Designing a minibinder against TsaE

The target is the tRNA threonylcarbamoyladenosine biosynthesis protein TsaE from Dependentiae bacterium.

Target sequence: MSMNVADILENEGKVIFSEDEIEDVVAYLYGQLNDCKIIAFSGPLGAGKTTLIRALLHKCGIKKPVTSPTFIYVNRYINEDGKVFYHFDLYRIESLFDFLDAGFDEYFYEPNSWCFIEWPEIIKSVLPSGTCSIMLNYHNDRRELQIKKL

Starting binder: SLERHRQMLRVFREKFREFRKREEKIEASGLPPEKKKEEIDKVLKEIALEVLEKLLEKLGELTDEDIEQIKAVFKKLDPELVQVVEEFVKENQ

A model of the two together, with the target as the first chain:
């Protein structure tokens, strides 16, 4: 049974989904990669950000295990087609300056690459135009996802 | 454009590194905390103006999109820097 995520988002502005519907949400996000080189994932702890990113990376052809890079800020993955994926976790970053000083913003401009960013709040002011911004929230025992393009 | 955005972030990085060095010297001084804050605020406004001047030089002009981006970054540092941006734009139009 599949969910038409694109239609629901277009008509209702948000999609409410359960664990067994995660792959429908991921298929939608995968389709957005043609237009979004950067996807920023906002939402409270435990809302499913890492779960979505892991499933998205697997759909992009990453076969090795995916964990959140909370202490090192970024992990790099490359698929068999040579496409590069950066998984950021900015939970522990202390300032926008630290992000810029580390040169992490240069990854935004690397050709043939995509950035999936957890905890983007401190760097929202420097996300480039064309970034897809996702807000993930609890909805009782399910989840709610909203997406907008910056 | 993306290239303008990239160049803007490079200027931010350069000037914020300079700010941090000057901030470190002030923090290491023997000044009272209130005087340290005054000096840091003064240096921050100087750096903000230098960012604006360097961006204008590199980009040739600052579009409305550029101005909004600069305001968003400066507001995160100190909301009073938004007025610095507005005054700069008025004086250089």
């Amino acid at each position: 049974m599949s969910m038409n995520v694109a239609d629901i988002l277009e008509n209702e502005g948000k999609v409410i989904f359960s664990e067994d519907e995660i792959e429908d949400v991921v298929a939608y996000l995968y389709g957005q990669l043609n237009d979004c080189k950067i996807i920023a994932f906002s939402g409270p702890l435990g809302a499913g950000k890492t779960t979505l990113i892991r499933a998205l990376l697997h759909k992009c052809g990453i076969k090795k295990p995916v964990t959140s890079p909370t202490f090192i800020y970024v992990n790099r993955y490359i698929n068999e087609d040579g496409k590069v994926f950066y998984h950021f976790d900015l939970y522990r970053i202390e300032s926008l300056f630290d992000f810029l000083d580390a040169g992490f913003d240069e990854y935004f401009y690397e050709p043939n690459s995509w950035c999936f960013i957890e905890w983007p709040e401190i760097i929202k002011s420097v996300l480039p135009s064309g970034t897809c911004s996702i807000m993930l929230n609890y909805h009782n025992d399910r989840r709610e996802l909203q997406i907008k393009k910056l | 454009s993306l290239e303008r955005h990239r160049q803007m972030l490079r200027v931010f990085r350069e000037k914020f590194r300079e700010f941090r060095k000057r901030e470190e010297k002030i923090e290491a001084s023997g000044l009272p905390p209130e005087k340290k804050k005054e000096e840091i605020d003064k240096v921050l406004k100087e750096i903000a103006l230098e960012v604006l001047e360097k961006l204008l030089e590199k980009l040739g002009e600052l579009t409305d999109e550029d101005i909004e981006q600069i305001k968003a970054v400066f507001k995160k540092l100190d909301p009073e820097l938004v007025q610095v941006v507005e005054e700069f734009v008025k004086e250089n139009q």

All structures and binding effects described here come from computation, with nothing measured in the lab.

What do Leu56Arg and Lys76Val do to the starting binder? Leu56, in helix 2, has no lasting target contact, while Lys76, in helix 3, grazes the target's Glu121, Ile122 and Ser125. The mutant outperforms the start in silico and becomes the running best. Arg56 stays clear, but Val76 rests against the target's Leu96, a hydrophobic pairing that may explain the gain.

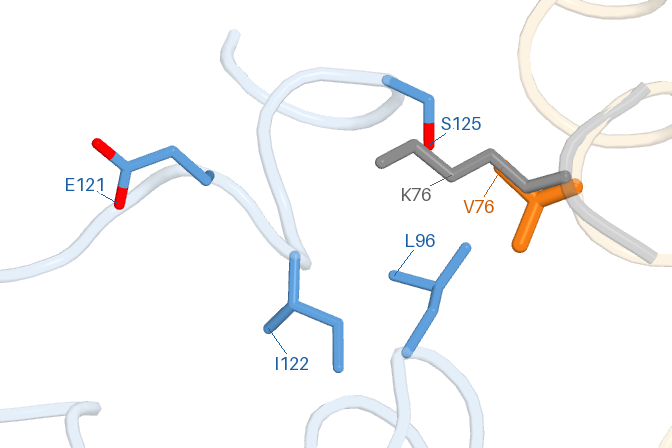
Lys76Val near Leu96, Glu121, Ile122 and Ser125, with the old side chain gray, the new one orange and target residues blue. In every panel, a dashed line is a polar contact in that particular model; some don't hold up in repeat predictions, and the text doesn't count them.

How do Arg10Asp and Arg17Glu fare in helix 1? These arginines form salt bridges to the target's Glu106 and Asp101 respectively, and Arg17 also hydrogen-bonds to the Asp101 backbone. Predicted affinity falls sharply. Asp10 sits near the target's Asp105 and Glu106, and Glu17 loses contact, so attraction has probably given way to repulsion.

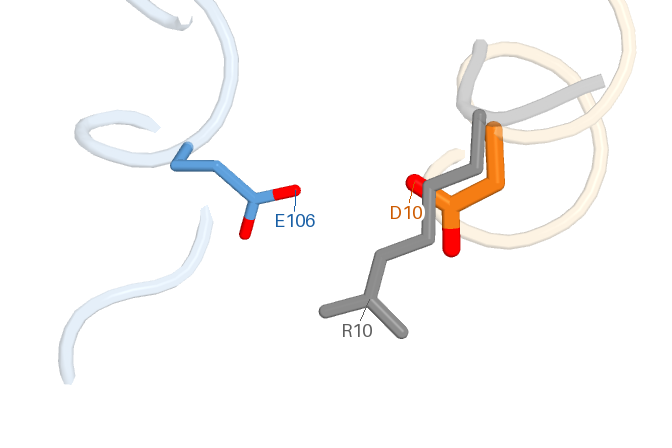
Arg10Asp beside the target's Glu106.

What about Arg6Lys with Phe12His? Arg6 pairs with the target's Glu106 and leans on Tyr109, while Phe12 only brushes its Leu100. The mutant ranks worse. His12 keeps that faint touch and Lys6 still meets Tyr109, but the salt bridge disappears, as do helix 3 contacts with the target's Ser125. Positive charge alone may not replace arginine's reach.

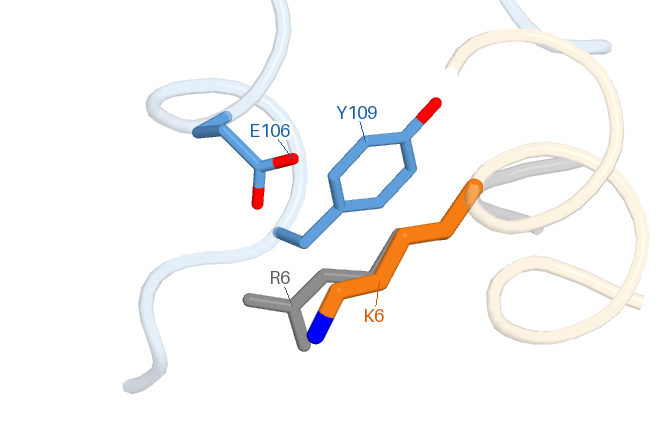
Arg6Lys with the target's Glu106 and Tyr109.

What follows from Leu9Asn and Gln69Lys? Leu9 lies against the target's Asp105 and Val126, and Gln69 hydrogen-bonds to its Ser125 backbone. The modelled interface deteriorates. Lys69 keeps that bond and adds one to the target's Leu127, but Asn9 retains only Val126, and the binder's His5 loses its hydrogen bonds to the target's Tyr109 and Val126. A smaller, polar residue at 9 may loosen this patch.

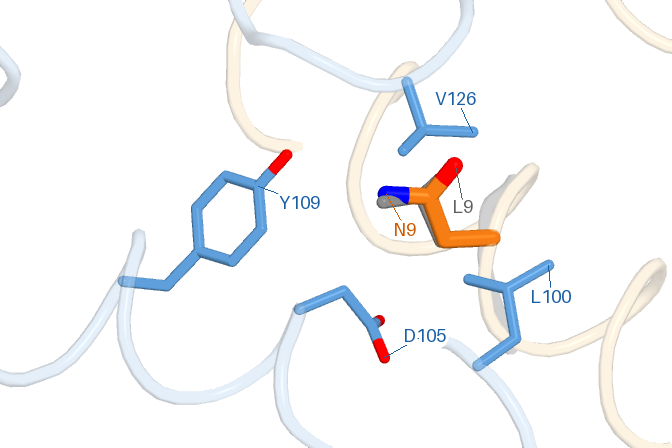
Leu9Asn among the target's Leu100, Asp105, Tyr109 and Val126.

Where do Arg17Tyr and Arg20Glu lead? Arg17 holds the target's Asp101, and Arg20 lies along its Phe97. This mutant underperforms in silico by a wide margin. Tyr17 finds no stable partner and Glu20 puts negative charge near Asp101, so the pair likely trades a salt bridge for a repulsion.

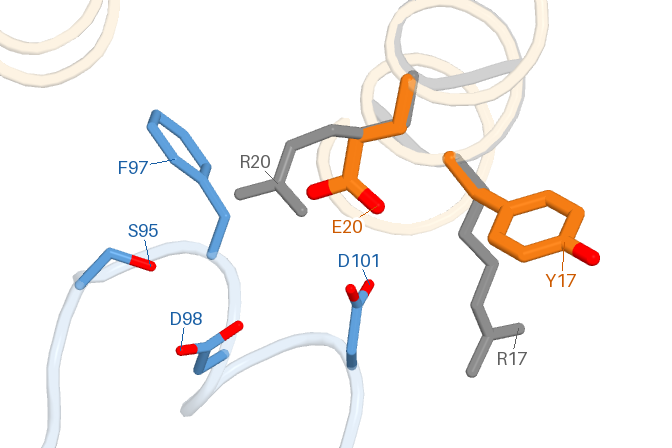
Arg20Glu and Arg17Tyr near the target's Phe97, Asp98 and Asp101.

How does the binder respond to Leu2Gln and Phe16Asn? Leu2 contacts the target's Tyr109, and Phe16 covers its Phe97 and Leu100. The ranking is far worse. Gln2 only skims Tyr109, while Asn16 keeps Phe97 but gives up Leu100 and hydrogen-bonds to the target's Asp101. That bond seems poor compensation for the lost hydrophobic surface.

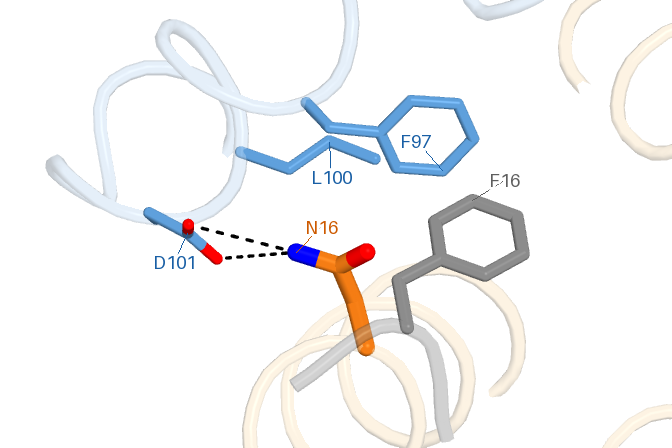
Phe16Asn with the target's Phe97, Leu100 and Asp101.

And Leu2Arg with Gln69Met? The old residues supply the contact with the target's Tyr109 and the bond to its Ser125 backbone. Predicted affinity is about unchanged, so the running best stays. Arg2 keeps Tyr109 and hydrogen-bonds to the target's Phe108 backbone, while Met69 exchanges its bond for contact with the target's Val126. Gains and losses may cancel.

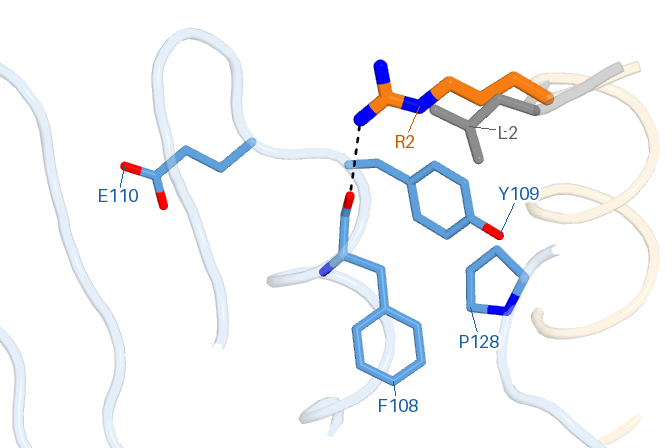
Leu2Arg near the target's Phe108, Tyr109, Glu110 and Pro128.

What happens with Leu9Tyr and Arg13His? Leu9 meets the target's Asp105 and Val126, while Arg13 lies across its Leu100 and Asp101 and forms salt bridges to Asp105 and Glu106. The mutant ranks far worse. The binder can no longer be placed reliably, so new contacts are unknown. Tyrosine may crowd the site, and histidine is short and mostly uncharged.

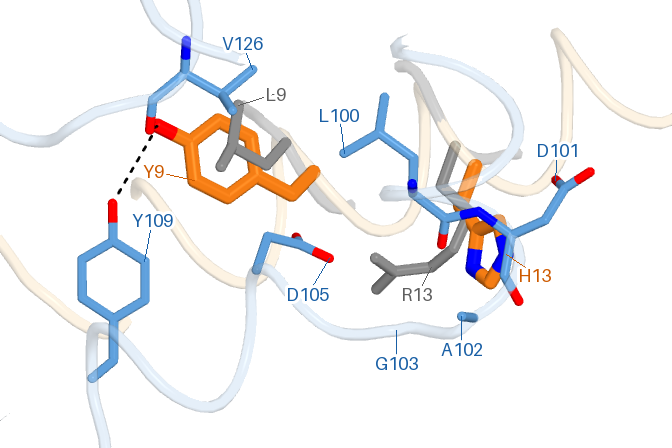
Arg13His and Leu9Tyr around the target's Leu100, Asp101, Asp105 and Val126.

What is the effect of Arg6Phe and Arg17Phe? These arginines pair with the target's Glu106 and Asp101, and Arg6 also touches its Tyr109. Predicted affinity falls steeply. The binder's position is too uncertain to read contacts from, but phenylalanine cannot form either salt bridge, a plausible cause.

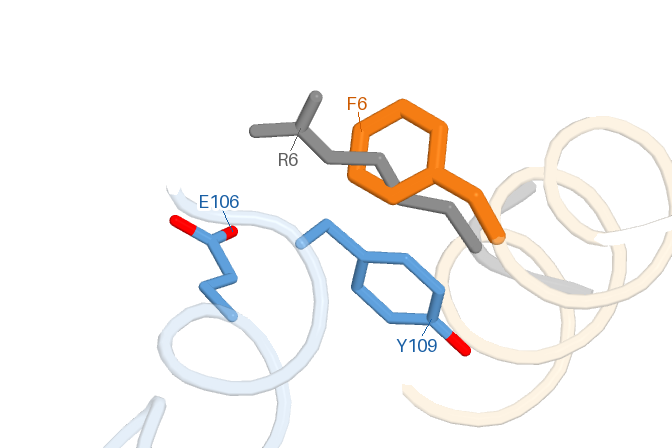
Arg6Phe beside the target's Glu106 and Tyr109.

How do Leu2Ile and Val73Met compare? Leu2 sits on the target's Tyr109 and Val73 on its Ser125. The mutant underperforms in silico. Ile2 keeps its contact and Met73 additionally reaches the target's Val126, yet the binder's Gln69 loses its bond to Ser125. The longer methionine may nudge helix 3 aside.

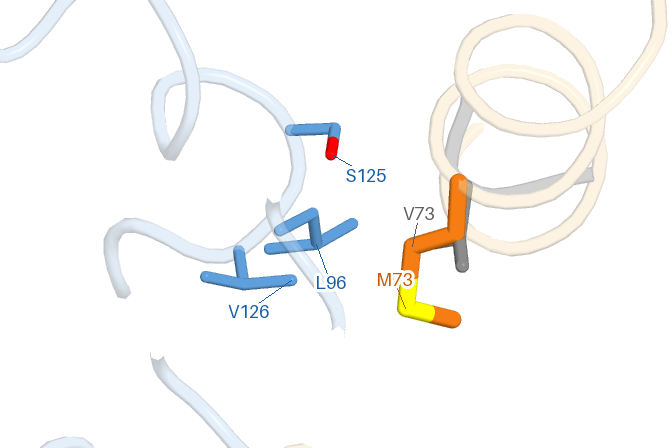
Val73Met near the target's Leu96, Ser125 and Val126.

What comes of Ala72Pro and Val73Asp? Ala72 lightly touches the target's Ser125, and Val73 rests against it. The modelled interface deteriorates badly. Asp73 hydrogen-bonds to Ser125, but the binder's His5 and Gln69 lose their bonds to the target backbone, and Phe16 leaves the target's Leu100. Proline may distort helix 3, and aspartate may be costly to bury.

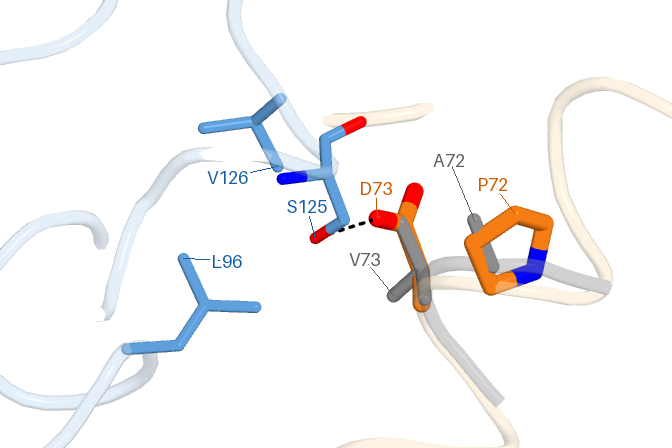
Val73Asp and Ala72Pro by the target's Leu96, Ser125 and Val126.

What do Arg17Asn and Gln69Asp bring? Arg17 grips the target's Asp101, and Gln69 bonds to its Ser125 backbone. Predicted affinity falls. Asn17 still hydrogen-bonds to Asp101, though without a salt bridge, and Asp69 hardly reaches Ser125. Lost charge pairing and shorter reach could both contribute.

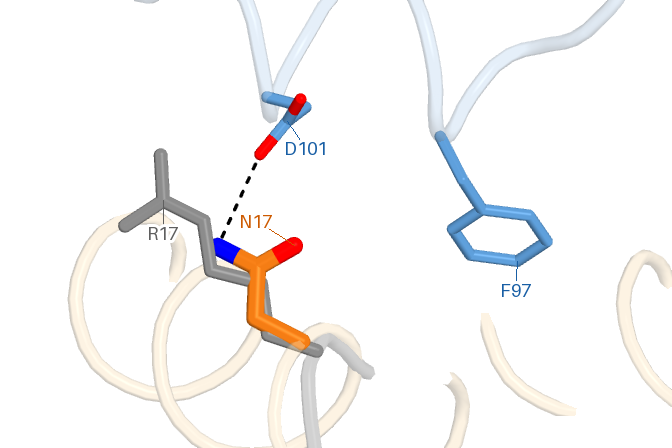
Arg17Asn with the target's Phe97 and Asp101.

What about Gln7Thr and Arg20Lys? Gln7 has no regular partner on the target, while Arg20 contacts its Phe97. The mutant ranks better and is carried forward as the running best. Thr7 remains off the interface and Lys20 keeps Phe97, so the contacts do not explain the gain.

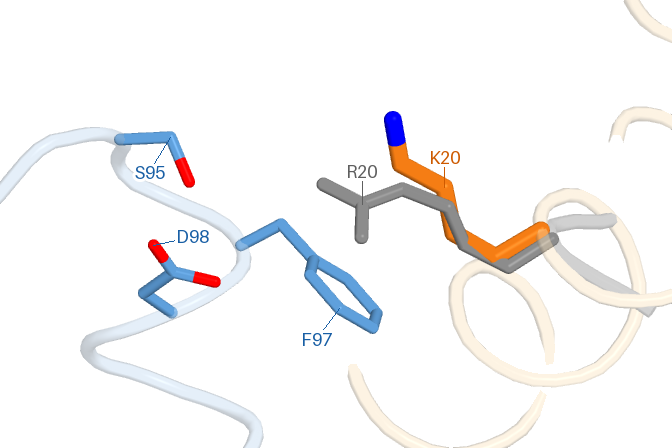
Arg20Lys near the target's Ser95, Phe97 and Asp98.

How do Lys35Glu and Asp66Glu play out? Neither original residue, in helices 2 and 3 respectively, stays in touch with the target. The modelled interface improves, making this the running best. Neither glutamate engages the target, but the binder's Gln69 gains a hydrogen bond to the target's Leu127 backbone, so the effect may be indirect.

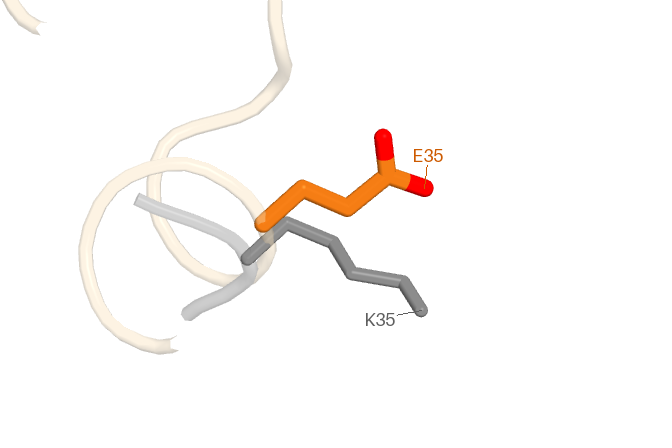
Lys35Glu, with no target residue near enough to show.

What happens when Leu9Asn accompanies Arg10Lys? Leu9 contacts the target's Asp105 and Val126, and Arg10 pairs with its Glu106. The result ranks worse. Asn9 hydrogen-bonds to the target's Tyr109 but again loses Asp105, while Lys10 only grazes Glu106. As at position 6, lysine seems unable to sustain arginine's salt bridge.

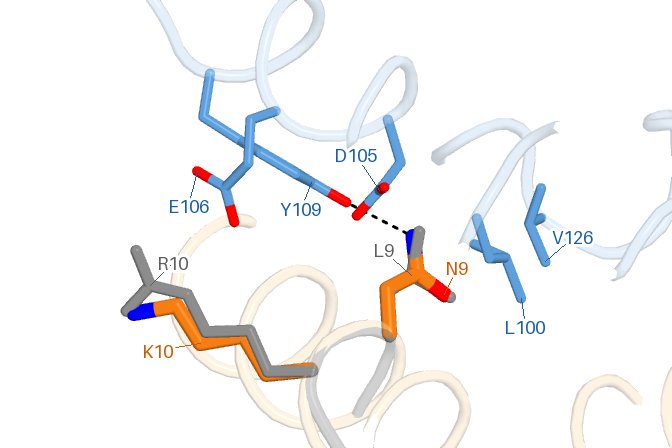
Leu9Asn and Arg10Lys near the target's Asp105, Glu106, Tyr109 and Val126.

How do Phe16Ile and Ala72Tyr fare? Phe16 spans the target's Phe97 and Leu100, and Ala72 just brushes its Ser125. The mutant underperforms in silico. Tyr72 makes fuller contact with Ser125, but Ile16 reaches only Phe97. Asparagine also lost Leu100, suggesting that this spot needs a large side chain.

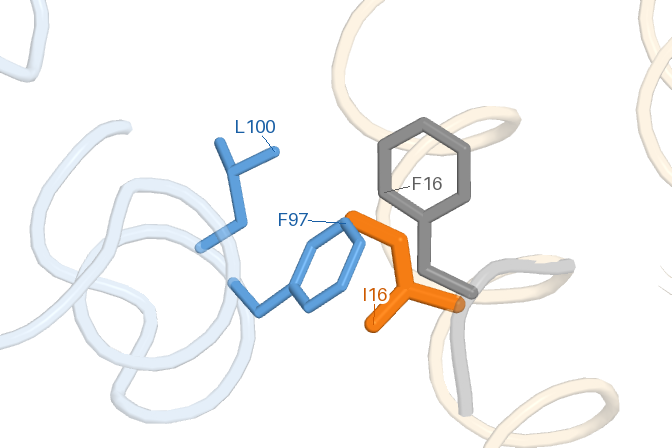
Phe16Ile with the target's Phe97 and Leu100.

What do Arg13Phe and Lys20Thr do? Arg13 bridges to the target's Asp105 and Glu106 and now also bonds to its Leu100 backbone, while Lys20 lies on its Phe97. Predicted affinity falls a long way. Phe13 nestles against the target's Phe97, Leu100 and Asp101 without those polar links, Thr20 scarcely reaches Phe97, and the binder's Arg17 loses its salt bridge and hydrogen bond to Asp101. Added packing apparently cannot replace the charge network.

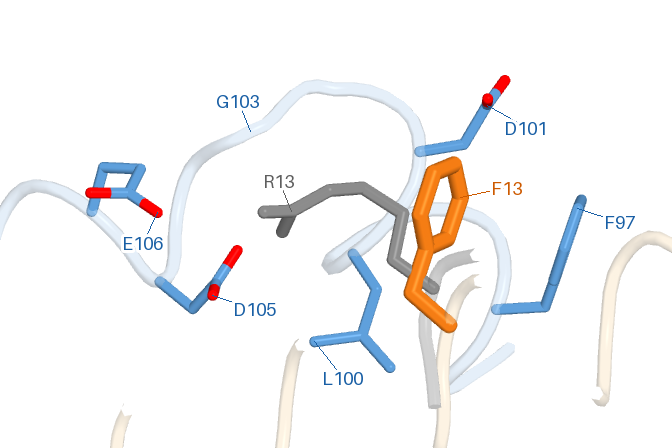
Arg13Phe among the target's Phe97, Leu100, Asp101, Asp105 and Glu106.

The best design overall carries Gln7Thr, Arg20Lys, Lys35Glu, Leu56Arg, Asp66Glu and Lys76Val. It ranks far better than the start, and its interface is predicted with confidence.

Final binder: SLERHRTMLRVFREKFREFKKREEKIEASGLPPEEKKEEIDKVLKEIALEVLEKLREKLGELTDEEIEQIKAVFKVLDPELVQVVEEFVKENQ

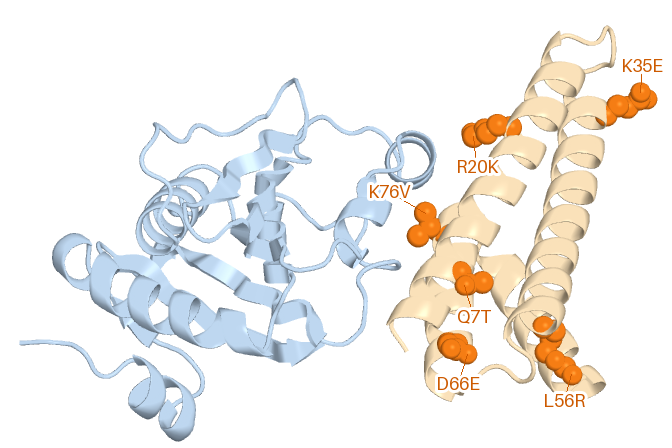
The final complex, with the target pale blue, the binder pale orange and the substituted side chains as orange spheres.

Substitutions came in pairs, so individual preferences remain inferences. The predictions favor arginines at binder positions 6, 10, 13 and 17, facing the target's acidic Asp101, Asp105 and Glu106. Beside them, they favor Phe16 over the target's Phe97 and Leu100, a long side chain such as Lys20 along Phe97, and Leu9 against Val126. The binder's His5 hydrogen-bonds to the target's Tyr109 and Val126, while position 2 covers Tyr109 with leucine or perhaps arginine.

On helix 3, the predictions favor Gln69 bonding to the target's Ser125 and Leu127 backbone, with compact valines at 73 and probably 76. They disfavor acidic residues facing the acidic patch, lysines or aromatics in place of the salt-bridging arginines, smaller side chains at 9 and 16, and proline or aspartate where helix 3 meets the target.